# Fitting a helical minibinder to a LytTR-type domain

How does a binder grip a surface that mixes nonpolar side chains with exposed backbone? The side chains call for hydrophobic packing, while backbone groups need hydrogen-bond partners to replace the water they lose. This is the problem posed by an HTH LytTR-type domain-containing protein from Paenibacillus. All structures and outcomes here are computed, not measured.

Target: MLSVALNERTMYEDFDLEKEILYFKVGAEGLVSLHAHHFSRKVQLSPTDLKALMKRKGYYAISSSCYINLSRIRAIISGVVYFDSDRNSSKMLTVSKRTEQKLKQLLAL

Starting binder, 74 residues: SNSGKDQKRNAFSGLLHIVRRRIKEIRASGKVDPKVIRRLRRQLDTMKELAKEVGNEKMLELYLAIREEVEALQ

Predicted starting complex, target first:
């Protein structure tokens, strides 16, 4: 059921994980930061909801705490992931050399 | 492991979305760049391997359908 339907919905609006979110980071005790081009939001997830989020199709774990939306990657250059959006305000994510190589091979970049 | 298969399913879904979007762009532009087609083919090969490694019949069906769409661009 989790397709962004969070328990704190009264405090947050639904997020489009496929179209708006670029990567998310999992913190302590179910705290998750969702990163879009123009904003970041923290949400508190139950263990069940967190597990479902970590299995979300199209999101790929690049570390124990960071999950990246593969279809939103535009380019990976010198350890930096650039996300596909309008070109005026691209968000960037720094990754290890190993992660860069793995993503490039996976995506044929 | 199960987490490994979840990663593979996630990767497959991401690639499927990427390939579908690129097909749409090629159809809209009418430009068929050989370098782009080669990249699509590499992405398809990866999708095929992911579907085989997971052993999921639906993933294989999706792969075959999208492979056919890519072949039709040529």
């Amino acid at each position: 059921m989790l397709s962004v339907a969070l328990n704190e919905r009264t405090m947050y609006e639904d997020f489009d994980l496929e179209k708006e979110i670029l990567y998310f980071k999992v913190g302590a005790e179910g705290l998750v930061s969702l990163h879009a081009h123009h904003f970041s939001r923290k949400v508190q997830l139950s263990p069940t909801d967190l597990k479902a989020l970590m299995k979300r199709k199209g999101y790929y774990a690049i570390s124990s705490s960071c999950y990246i939306n593969l279809s939103r990657i535009r380019a990976i250059i010198s350890g930096v992931v650039y996300f596909d959006s309008d070109r005026n305000s691209s968000k960037m994510l720094t990754v290890s050399k190993r992660t860069e190589q793995k993503l490039k091979q996976l995506l044929a970049l | 492991s199960n987490s490994g298969k979840d990663q593979k399913r996630n990767a497959f879904s991401g690639l499927l979305h990427i390939v579908r979007r690129r097909i749409k762009e090629i159809r809209a532009s009418g430009k068929v760049d050989p370098k782009v087609i080669r990249r699509l083919r590499r992405q398809l090969d990866t999708m095929k391997e992911l579907a085989k490694e997971v052993g999921n019949e639906k993933m294989l069906e999706l792969y075959l359908a999208i492979r056919e769409e890519v072949e039709a661009l040529q």

Binder helix 1 runs past target K55 through A61 and also reaches S71, L106 and L107. Helix 2 meets the target's C-terminal end at L107 and A108. Each round substitutes binder residues in the baseline, the best design so far.

## Around target S71 and L107

Round 1 makes H17→T + D33→E. Binder H17 rests against target S71, while D33, in a loop, has no stable contact. The pair is predicted to be advantageous and becomes the baseline. T17 still touches S71 and E33 stays free, so the contacts do not explain the gain.

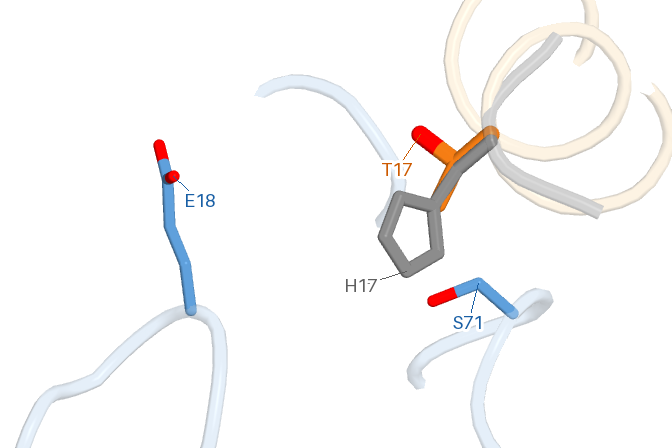
H17→T beside target E18 and S71, with the old side chain gray, the new one orange and target residues blue. Here and below, any dashes link polar atoms that lie close in one sampled model; a bond that most other predictions lack is treated as absent in the text.

Round 2 tries G4→E + Q43→L. G4 has no lasting partner, and Q43, on helix 2, hydrogen-bonds to the backbone of target L107. The variant is predicted to bind better, and both substitutions are kept. L43 lies against target L107 and A108, binder R39 gains a bond to the L107 backbone, and binder L15 touches L106 but leaves L107. Leucine plausibly supplies nonpolar packing while arginine takes over the polar role.

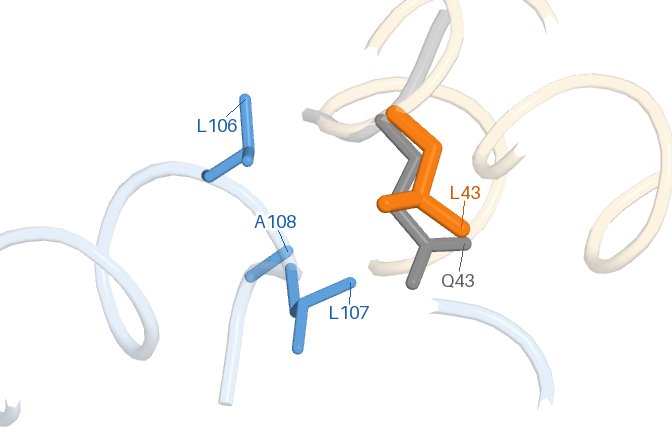
Q43→L with target L106, L107 and A108.

Round 3 brings R9→S + R21→Q to helix 1. R9 has no steady contact, whereas R21 bonds to the backbone of target S71 and forms a salt bridge with target D84. The pair is predicted to be tolerated, with no gain, so the baseline stands. Q21 only grazes S71, suggesting that the arginine's polar links add little.

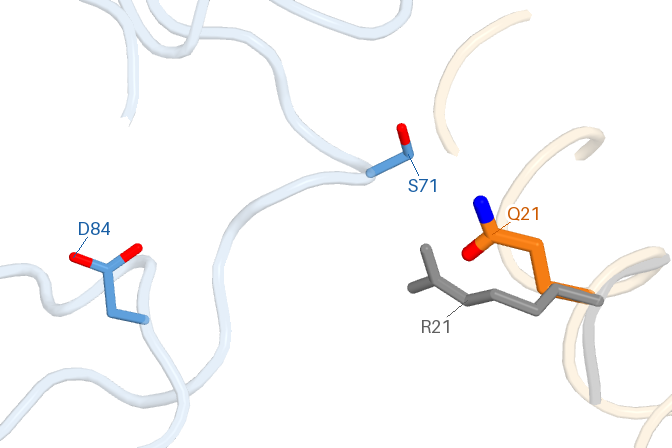
R21→Q with target S71 and D84.

## The faces of the binder's helices

Round 4 combines R9→S + L64→R, on helices 1 and 3. Neither original residue engages the target. Predicted binding is about the same, and the baseline stays. The replacements also find no partner, which probably accounts for the result.

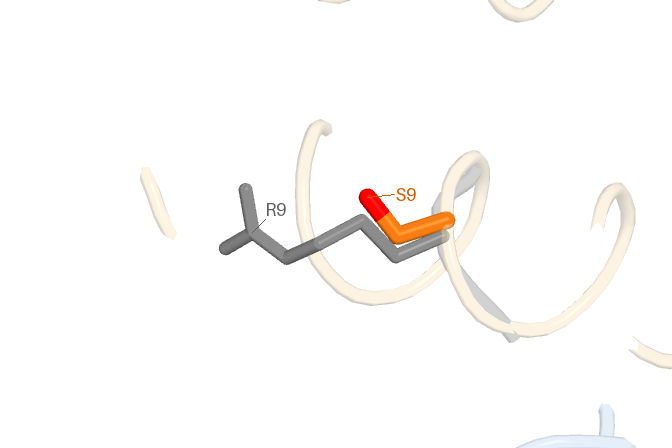
R9→S, with no target residue near enough to draw.

In round 5 the substitutions are A11→R + R39→L. A11 nestles against target Y60 and L106, and R39 bonds to the backbone of target L107 and A108. This design is expected to be a far weaker binder and is dropped. It has no reliable modelled placement. Arginine may crowd the alanine's site, and a leucine side chain cannot donate hydrogen bonds; either could be responsible.

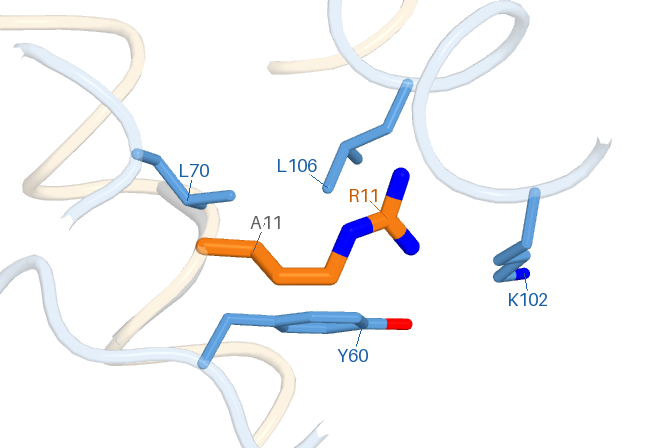
A11→R overlaid on the earlier design's pose, with target Y60, L70, K102 and L106.

Round 6 makes R42→K + L62→E. R42 leans on target A108, while L62, on helix 3, has no stable contact. The changes are predicted to be neutral and are not retained. K42 still meets A108, presumably because lysine offers a similar aliphatic stem.

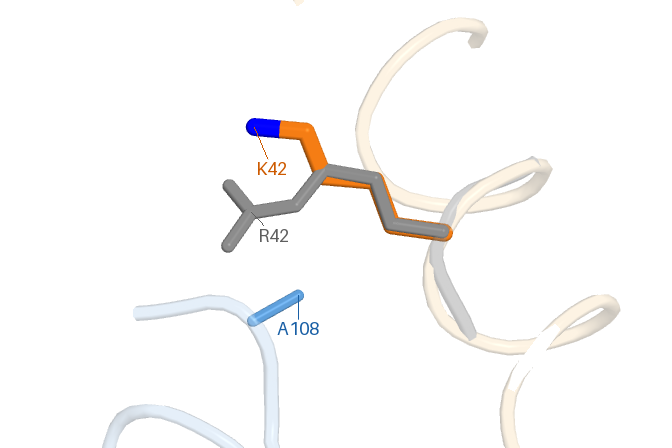
R42→K beside target A108.

Round 7 tests R21→L + L43→F. R21 links to target S71 and D84, and L43 covers target L107 and A108. The pair is predicted to diminish binding sharply and is discarded. No dependable complex emerges. Since R21→Q is tolerated, suspicion falls on the bulky ring at 43, although leucine at 21 could carry its own cost.

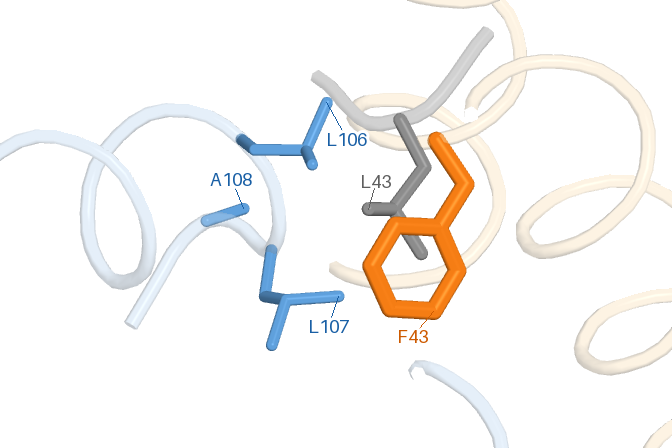
L43→F with target L106, L107 and A108.

## The target's loop and strand, K57 to A61

Round 8 introduces N10→Y + R39→L. N10 hydrogen-bonds to the backbone of target Y59, and its own backbone bonds to that of G58; R39 holds the backbone of target L107 and A108. The variant is predicted to bind far worse and is set aside. Its placement is uncertain, but tyrosine seems too large to reproduce asparagine's bonding, and R39 is again missing.

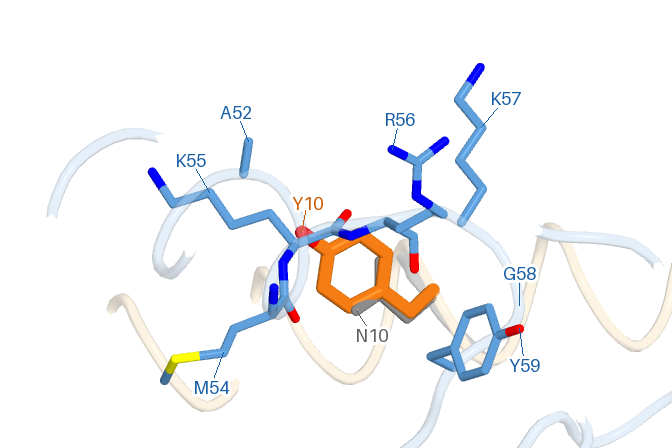
N10→Y overlaid on the earlier design's pose, with target A52 and M54 through Y59.

Round 9 pairs Q7→W + S13→L. Q7 lies along target Y60 and A61 and bonds to the A61 backbone, while S13 touches target K57. The combination is predicted to be severely damaging, so the baseline remains. New contacts cannot be assigned with confidence. Replacing these polar residues with larger hydrophobic ones may both remove a bond and push helix 1 away.

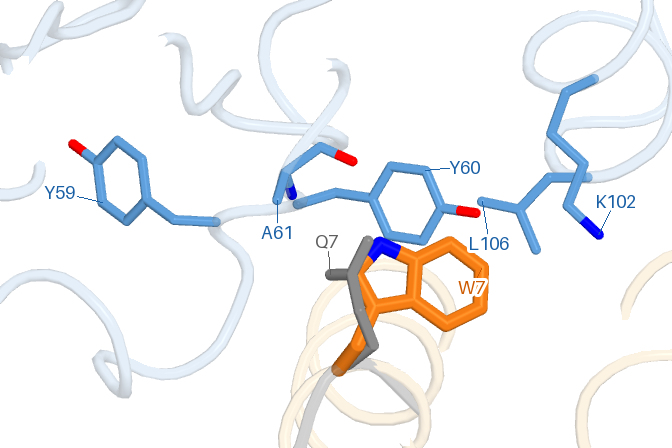
Q7→W overlaid on the earlier design's pose, with target Y59, Y60, A61, K102 and L106.

## From target S71 across to L106

Round 10 makes T17→D + I18→Q, where both original residues sit against target S71. The result is expected to be a much weaker binder and is not kept. No clear binding arrangement is found. Burying a charge and an amide here may cost more in lost hydration than the site repays.

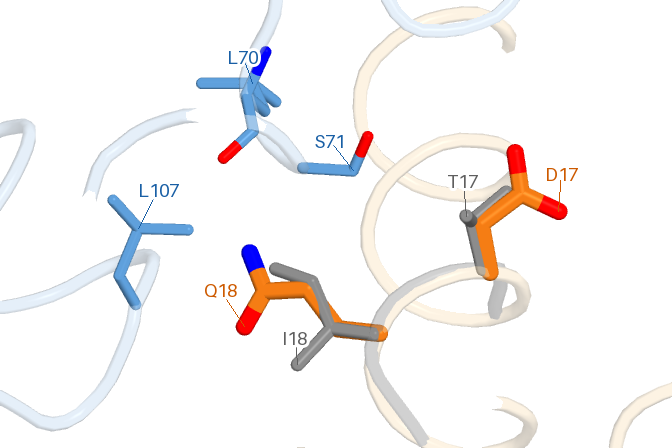
T17→D + I18→Q overlaid on the earlier design's pose, with target L70, S71 and L107.

Round 11 tries L15→F + L43→F. L15 contacts target L106, and L43 contacts target L107 and A108. The pair is predicted to diminish binding greatly and is rejected. The modelled complex is unreliable. Both sites stay hydrophobic, so size or shape is the likely difficulty.

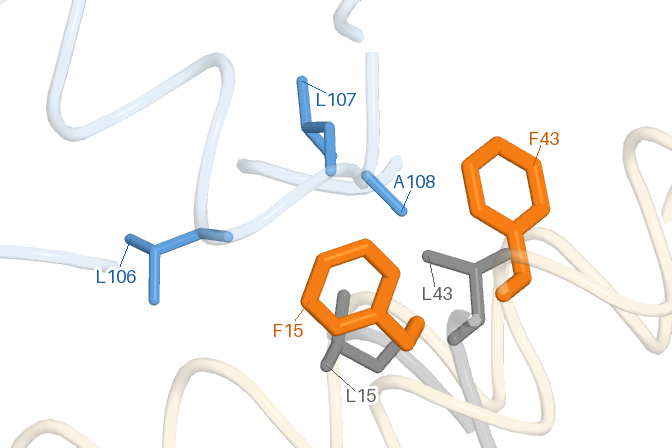
L15→F + L43→F with target L106, L107 and A108.

Round 12 brings A11→I + R39→H. A11 touches target Y60 and L106, while R39 bonds to the backbone of target L107 and A108. The design is predicted to bind far worse, leaving the baseline in place. I11 additionally reaches target L70, H39 keeps the backbone bonds, and binder N10 now touches target K57. However, binder Q7 loses its hold on A61, and N10 its bond to Y59. The branched isoleucine may wedge helix 1 off the target strand, though histidine could contribute to the loss.

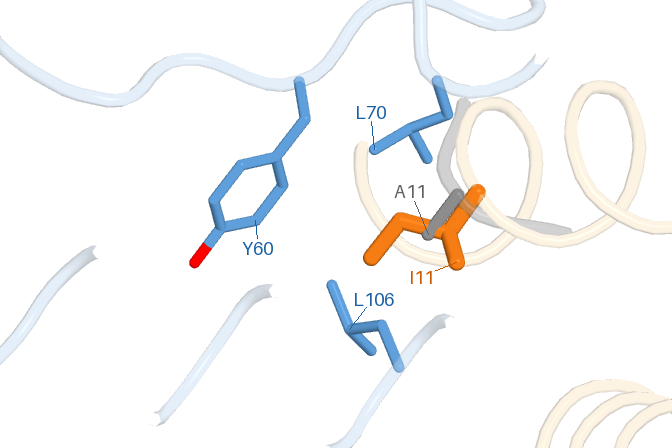
A11→I with target Y60, L70 and L106.

## Target G58 and the C-terminal end

Round 13 combines S13→G + L50→F. S13 rests on target K57, and L50, on helix 2, has no steady contact. Together they are predicted to boost binding, and both enter the baseline. G13 just brushes target K57 and G58, and binder N10 gains contact with target K55. F50 reaches target L106 as binder L15 loses it. Glycine may let helix 1 settle closer, or the ring may cover L106 better.

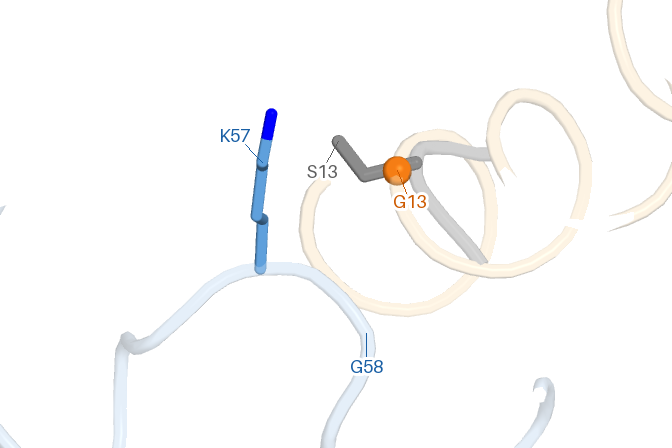
S13→G beside target K57 and G58.

Round 14 makes R39→L + L43→I. R39 now bonds to the backbone of target L107, and L43 lies against L107 and A108. The pair is predicted to be very damaging and is dropped. No trustworthy placement results. Loss of arginine's hydrogen bonding would fit rounds 5 and 8, but isoleucine's branching may also pack poorly.

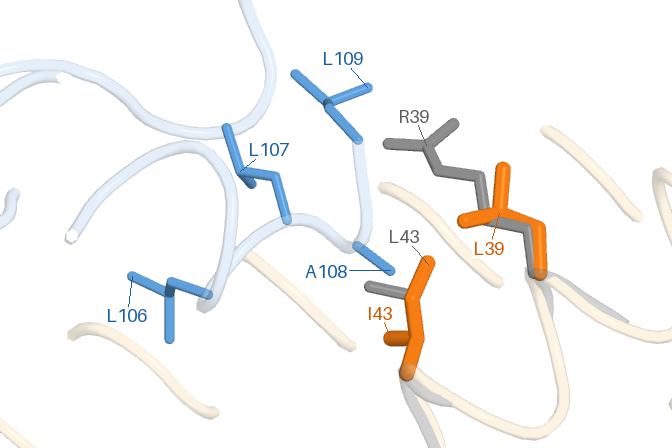
R39→L + L43→I overlaid on the earlier design's pose, with target L106 through L109.

Round 15 tests N10→A + G14→K. N10 bonds to the backbone of target M54, R56, G58 and Y59, while G14 skims target G58, L70 and S71. This variant is expected to be a far weaker binder and is not carried forward. Its position on the target is unresolved. Alanine removes the side-chain amide, and lysine probably lacks room where glycine fits.

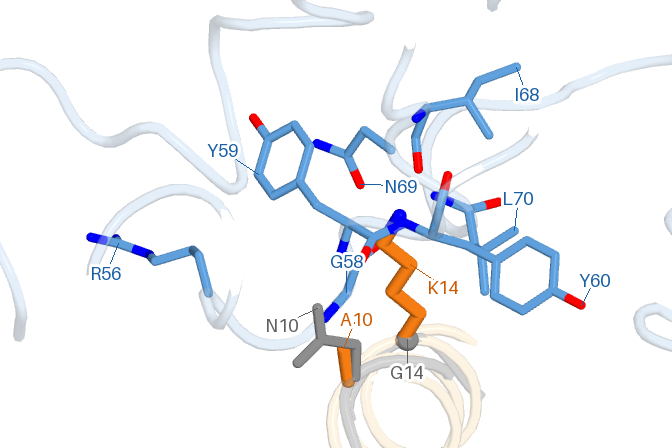
N10→A + G14→K overlaid on the earlier design's pose, with target R56, G58 through Y60, and I68 through L70.

Round 16 introduces G13→T + R42→L. G13 lightly meets target K57 and G58, and R42 leans on target A108. The design is predicted to bind worse, so the baseline holds. T13 presses on K57 and L42 keeps A108, but binder N10 loses target K55. A side chain at 13 may hold helix 1 away from the loop, though losing the charge at 42 could also matter.

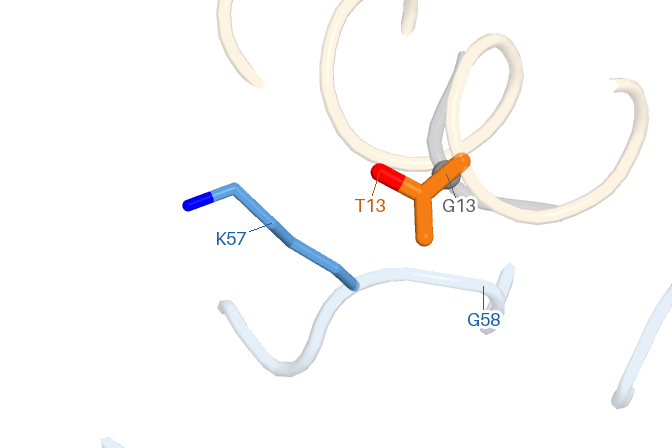
G13→T beside target K57 and G58.

## The whole interface

The best design is that of round 13, carrying G4→E + S13→G + H17→T + D33→E + Q43→L + L50→F. It is predicted to bind far better than the starting binder, with a confidently modelled interface.

Final binder: SNSEKDQKRNAFGGLLTIVRRRIKEIRASGKVEPKVIRRLRRLLDTMKEFAKEVGNEKMLELYLAIREEVEALQ

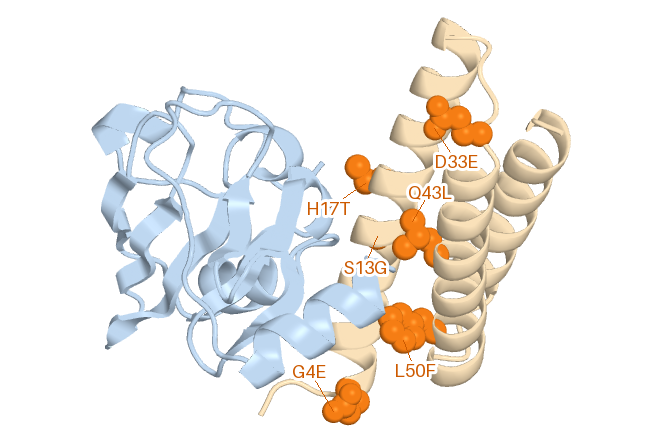
The final complex, with the target pale blue, the binder pale orange and side chains that differ from the start as orange spheres.

Because substitutions come in pairs, preferences at single positions remain inferences. On binder helix 1, the predictions favor the amides Q7 and N10, which bond to exposed target backbone. They favor very small residues at 11, 13 and 14, and T17 with I18 against target S71. On helix 2, they favor R39 as a donor to the target's C-terminal backbone, L43 against target L107 and A108, and F50 against target L106.

There is some freedom at binder positions 9, 62 and 64, while 21 accepts glutamine and 42 accepts lysine. The predictions argue against adding bulk at 7, 10, 11 or 13 through 15, placing aspartate and glutamine together at 17 and 18, replacing R39, or exchanging L43 for phenylalanine or isoleucine. This target appears to reward nonpolar packing that leaves the hydrogen bonds to its backbone well supplied.